User: Which surface does my 72-residue minibinder cover on its target, a transcriptional regulator from Betaproteobacteria?

Target: MSQSSESVVTASTSTFEKTLLVVLGEASLEKPLLKLAKLMGALGYTVHDVRGGGSWGTRDALWEADRSIELKFICAPDVAHSMANAIIANYAEHFALSLYLSPVEVLRGHKF

Starting binder: SKIVAGMRVWPVNLSGIIFWFSESVLKFLLKRFYRLLGLSVSEVDRLTVEELRRKIEEAVEELERRFGPLLN

In silico complex, binder last:
């Protein structure tokens, strides 16, 4: 039975429930959103340059002000929801952005 | 959140950043800072919005004194 060592990896591997917050928005929002995330207690993030479109048209990258980014934060649910609400309060009316939240399971939960 | 003087701007100081936060976000934030300072959070839910903003500013000032800048 080849399972004691393998079982330790599988049986001792814990998952932790966290929340993924994804923010899709103008590239100009990167710095202010990262400052907000630090204030709210998010530990880390990823940033990607993206292109997208919808029922109202396509955003392209002809101008630096037209570039879009995707920010991802994985954190405790109350942190993620508070961040989402704070982002909406400060930016949603006057900046192009979209957000969504998703439950996720992570390994090594203390890092999130 | 609004356009100021015909320009899209975002706040860079603490009072501007938290100005438009809802009561629930302000309570979350003050509790976070009190826990970092080792203070009880039991009174936070009874504070008014104006008290929450003031106490957040006071707590951040103390955190920055102890641990270095939070906003930069």
């Amino acid at each position: 039975m080849s399972q004691s060592s393998e079982s330790v990896v599988t049986a001792s591997t814990s998952t932790f429930e966290k929340t993924l917050l994804v923010v899709l928005g103008e590239a100009s929002l990167e710095k202010p959103l990262l400052k907000l995330a630090k204030l709210m207690g998010a530990l880390g993030y990823t940033v990607h340059d993206v292109r997208g479109g919808g029922s109202w048209g396509t955003r392209d990258a002809l101008w630096e002000a037209d570039r879009s980014i995707e920010l991802k934060f994985i954190c405790a649910p109350d942190v993620a929801h508070s961040m989402a609400n704070a982002i909406i309060a400060n930016y949603a009316e006057h900046f192009a952005l979209s957000l969504y939240l998703s439950p996720v399971e992570v390994l090594r939960g203390h890092k999130f | 959140s609004k356009i100021v003087a015909g320009m899209r701007v975002w706040p860079v100081n603490l009072s501007g950043i938290i100005f438009w936060f809802s009561e629930s976000v302000l309570k979350f934030l003050l509790k976070r800072f009190y826990r970092l300072l080792g203070l009880s959070v039991s009174e936070v839910d009874r504070l008014t919005v104006e008290e929450l903003r003031r106490k957040i500013e006071e707590a951040v000032e103390e955190l920055e004194r102890r641990f270095g800048p939070l906003l930069n």

Model: It covers a largely hydrophobic patch on two target helices, one bearing L36, L39 and M40, the other V79, S82, A86 and A89. Binder residues F21, F28, L29 and F33 lie against it, while R8 and W10 reach toward target E26 and F95. All the structures and binding effects here are computed, and none has been checked by experiment.

User: Tell me if V25W in the binder compromises binding.

Model: Yes, predicted binding is severely compromised. V25, on the binder's first helix, grazes target M40, S82, N85 and A86. With tryptophan, the mutant has no reliable placement, probably because the large ring cannot fit.

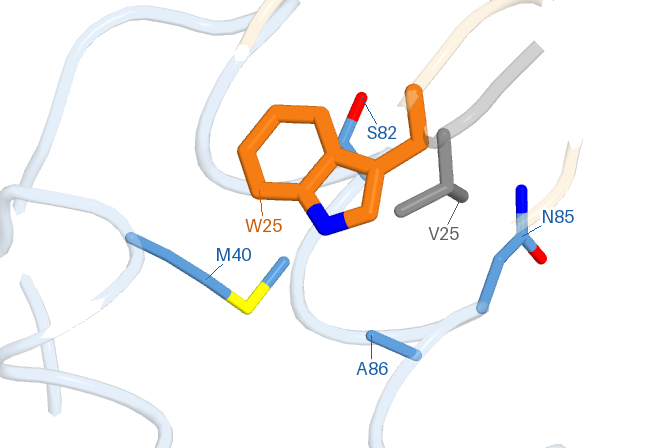
V25W, with the old side chain gray, the new one orange, and target M40, S82, N85 and A86 blue. Here and below, any dashes link polar atoms that lie close in one sampled model; the text follows the consensus of the predictions, so the two can differ.

User: Tell me plainly whether V9Q helps or harms binding.

Model: Neither, really, according to the prediction. Valine and glutamine both lack a lasting target contact at this second-strand position. The starting design stays.

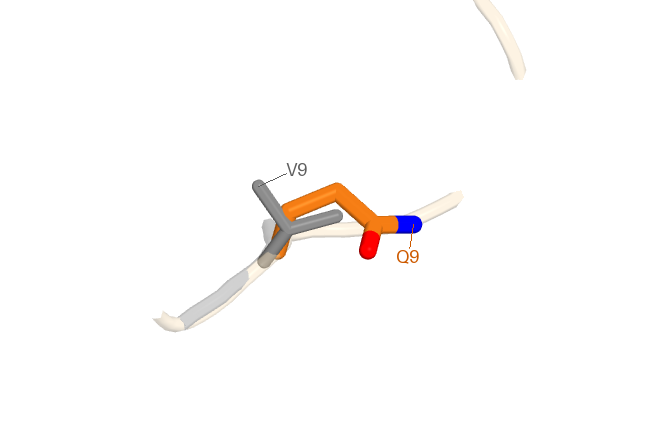
V9Q, with no target residue near enough to draw.

User: Will the target be bound less tightly after F21Y?

Model: No, more tightly in the model, making this the best design so far. The third-strand ring keeps target L36 and trades A86 for L39 as the binder shifts. Binder R8 and W10 gain hydrogen bonds to target S28, while I17 loses its backbone bond to target N90. The added hydroxyl may favor this new seating.

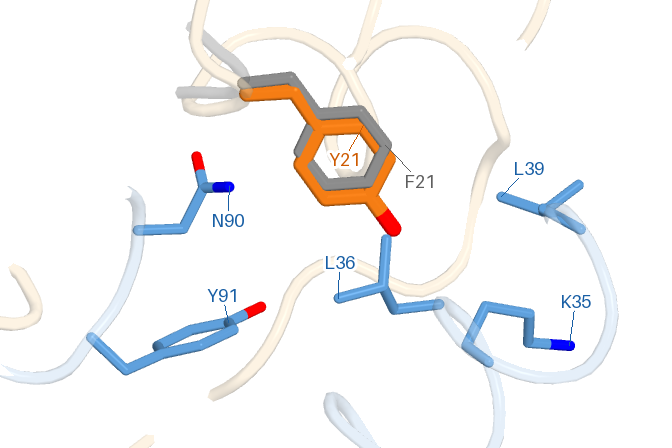
F21Y, with the old binder laid onto the new pose, beside target K35, L36, L39, N90 and Y91.

User: Say what I17Q does to the interaction.

Model: It greatly loosens the predicted interaction. I17, on the third strand, rests against target K35, and the mutant finds no dependable pose. A polar amide probably suits lysine's hydrocarbon stem less well.

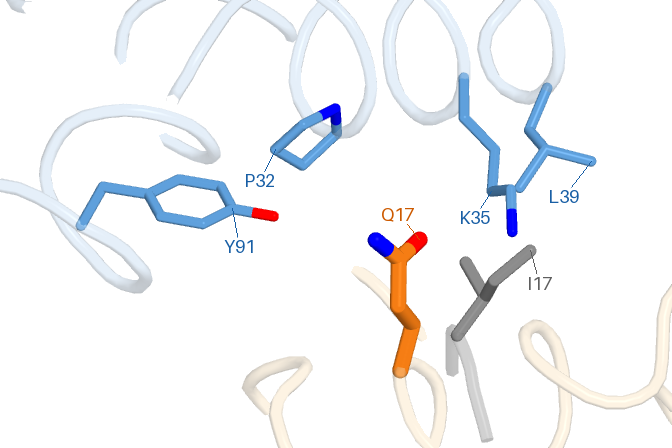
I17Q beside target P32, K35, L39 and Y91.

User: Does R8E leave the target bound more firmly than the best design so far does?

Model: No, less firmly, as modelled. R8, on the second strand, forms a salt bridge with target E26, hydrogen-bonds to S28 and touches F95. Glutamate keeps none of this, perhaps being repelled by E26, and binder W10 loses packing too.

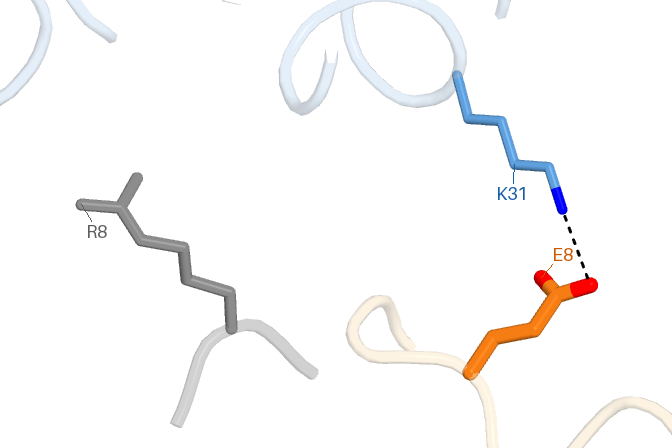
R8E, with the old binder laid onto the new pose, beside target K31.

User: Tell me if V25I compromises binding.

Model: No, predicted binding is intact, though no better, so valine stays. The binder shifts, position 25 moves from target A86 to S82 and N85, and binder R8 loses its polar contacts. There seems to be room for one more carbon, though not for tryptophan.

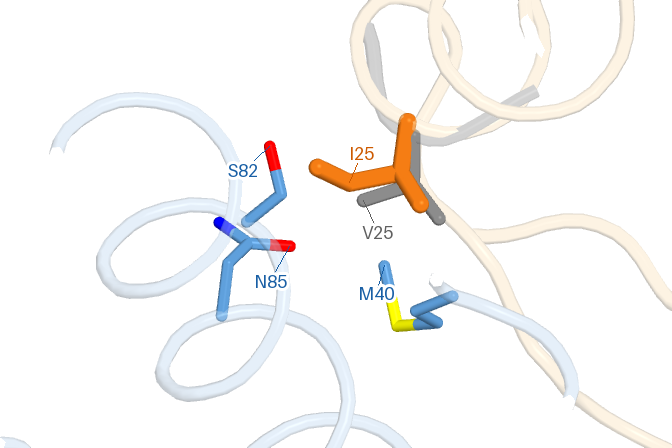
V25I, with the old binder laid onto the new pose, beside target M40, S82 and N85.

User: Does L71D help or harm?

Model: It harms predicted binding. L71, in the binder's tail loop, leans on target K38 and L39, whereas aspartate only skims K35 and K38. Nearby positive charges apparently cannot repay the lost hydrophobic packing.

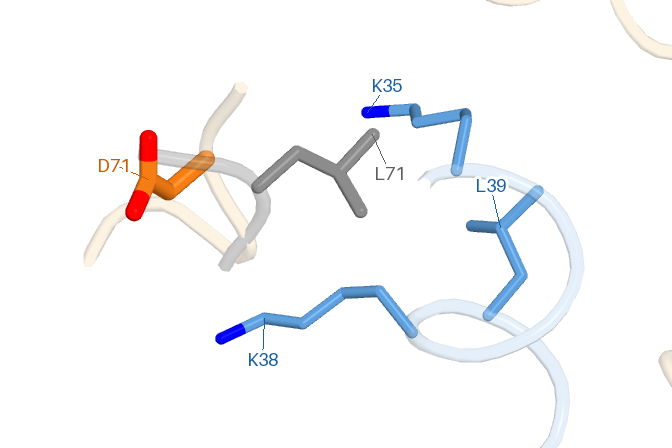
L71D beside target K35, K38 and L39.

User: Will the target be bound less tightly after F33L?

Model: Yes, far less tightly by prediction, with no trustworthy pose. F33, on the first helix, only brushes target L39, which hardly explains so large a loss. Its ring may also support the binder's fold.

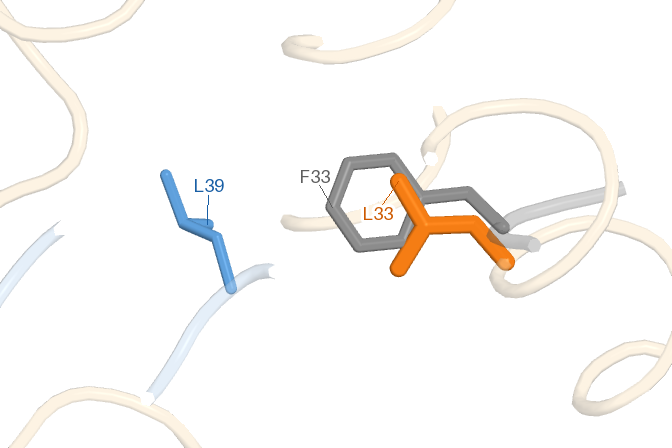
F33L beside target L39.

User: Say what K55R does to the interaction.

Model: It tightens the modelled interaction, so F21Y/K55R is the best design so far. Neither side chain holds on to the target from this spot on the second helix. The pose shifts and binder R8 loses its bonds to target E26 and S28, so the contacts do not explain the gain.

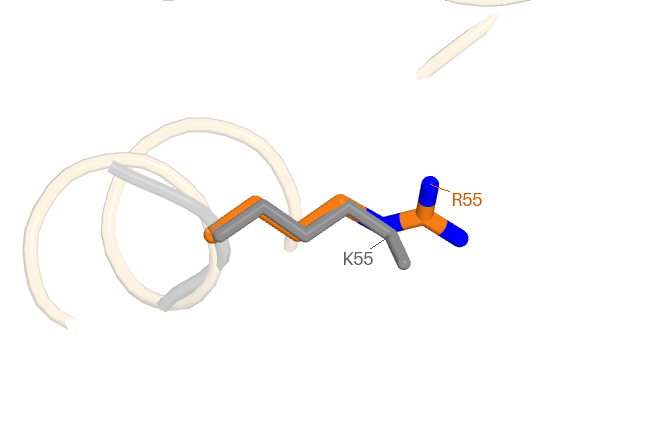
K55R, with the old binder laid onto the new pose and no target residue close enough to draw.

User: I'm curious whether V4W leaves the target bound more firmly.

Model: No, it is expected to be bound less firmly. V4, on the first strand, nestles against target I88, A89 and E93. Tryptophan loses those contacts as the binder moves, suggesting it is too bulky.

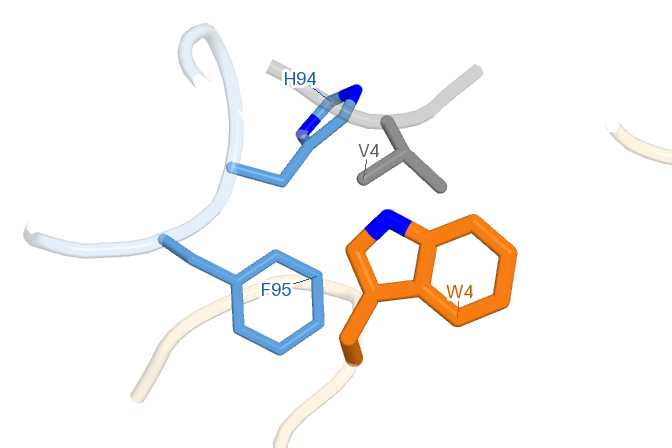
V4W, with the old binder laid onto the new pose, beside target H94 and F95.

User: Tell me if V60F compromises binding.

Model: Yes, computed binding suffers badly. V60, on the second helix, has no stable target contact. Phenylalanine reaches target L39, but the pose changes and binder F33 loses that same residue. The new ring may crowd the existing packing.

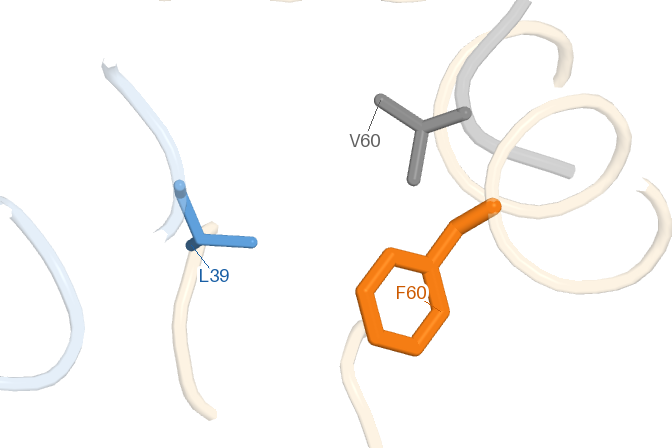
V60F beside target L39.

User: Tell me plainly whether Y21F helps or harms.

Model: It greatly harms predicted binding. Both rings touch target L36 and A86, though the binder shifts and its I17 regains the backbone bond to target N90. The hydroxyl appears to matter, but these contacts do not show why.

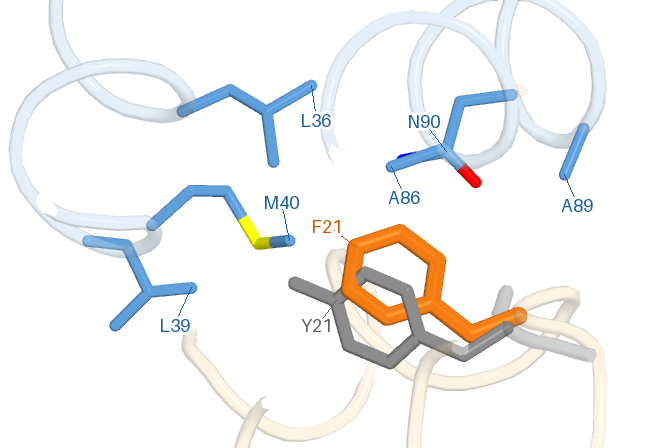
Y21F beside target L36, L39, M40, A86, A89 and N90.

User: Will the target be bound less tightly after I18K?

Model: No, the prediction is for tighter binding, and I18K/F21Y/K55R becomes the best design so far. Either side chain at this third-strand position just grazes target N90, and binder Y21 loses its contact with target L36. The contacts leave the improvement unexplained.

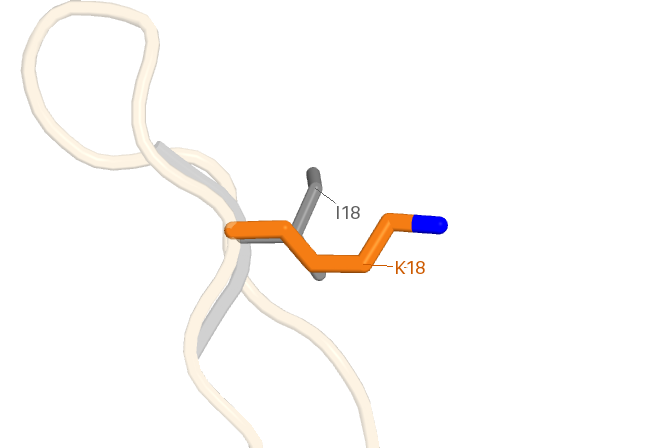
I18K, with no target residue near enough to draw.

User: Say what A5D does to the interaction.

Model: Nothing notable; the modelled interaction holds. Aspartate in this binder loop lies more fully against target I88 than alanine does, but the change is not kept.

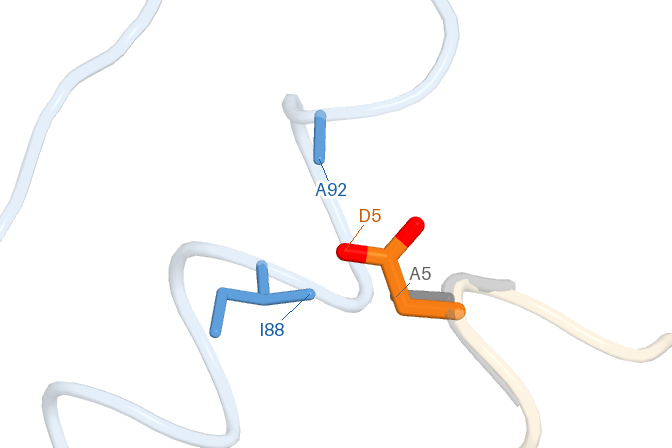
A5D beside target I88 and A92.

User: Does F33E leave the target bound more firmly?

Model: No, less firmly in the prediction. Binder F33 now rests on target L39, and glutamate gives up that hydrophobic contact. Since leucine also fares poorly here, the ring's size or shape probably counts as well.

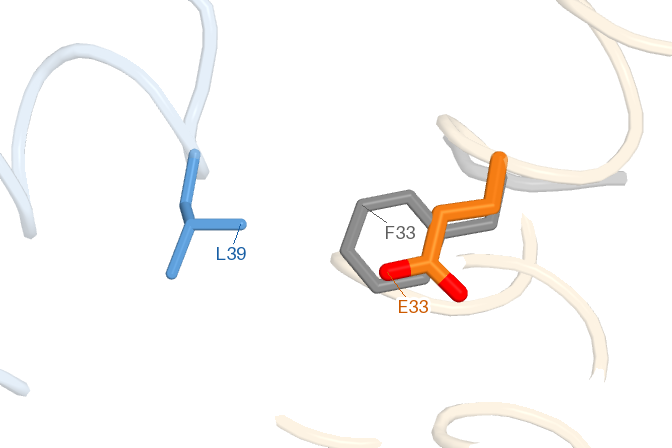
F33E beside target L39.

User: Tell me if K18N compromises binding.

Model: No, computed binding is intact, and lysine stays. Both make only glancing contact with target N90. As asparagine does about as well, the advantage over isoleucine may come from polarity rather than charge.

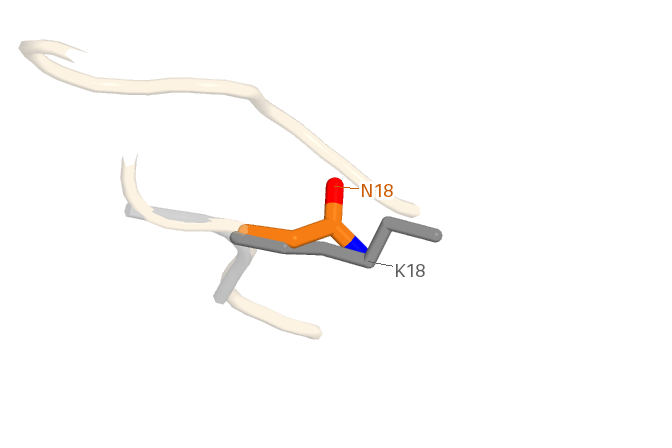
K18N, with no target residue near enough to draw.

User: Does S24N help or harm?

Model: Neither, really, in the model. S24, on the first helix, lightly touches target N85, and asparagine loses that contact at no apparent cost. Serine stays.

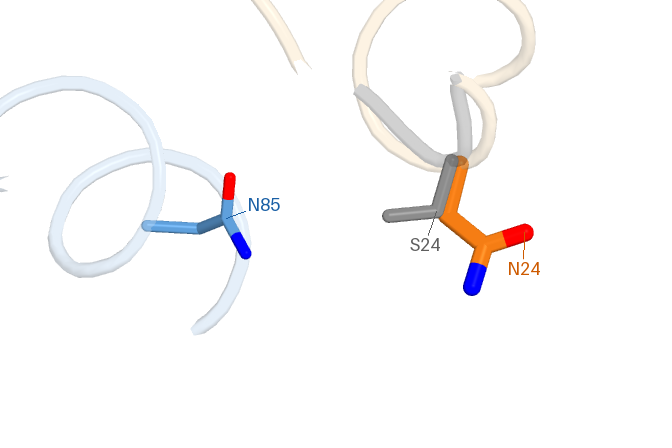
S24N beside target N85.

User: Which design is best overall?

Model: I18K/F21Y/K55R, which has a confidently modelled interface and is predicted to bind far better than the start.

Its sequence: SKIVAGMRVWPVNLSGIKFWYSESVLKFLLKRFYRLLGLSVSEVDRLTVEELRRRIEEAVEELERRFGPLLN

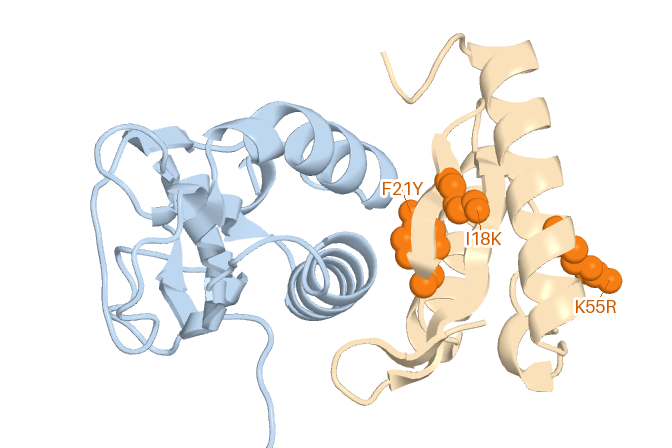
The final complex, with the target pale blue, the binder pale orange and the I18K/F21Y/K55R side chains as orange spheres.

User: What does this target want from a binder?

Model: The predictions favor hydrophobic cover for its two helices. Binder F19, F33 and L71 gather around target L39, while binder F28 and L29 cover M40, and V4, M7, V9 and W20 meet A89. Polar links add to this, from binder K2 to target E93, S22 to N85, and R32 to the backbone of L39.

Among the binder positions tried, they favor tyrosine at 21, phenylalanine at 33, compact aliphatic side chains at 4 and 25, and hydrophobic ones at 17 and 71. They also favor a polar residue at 18 and arginine at 55, despite little or no target contact there. They argue against tryptophan at 4 or 25, phenylalanine at 21 or 60, glutamine at 17, leucine at 33, and acidic residues at 8, 33 or 71.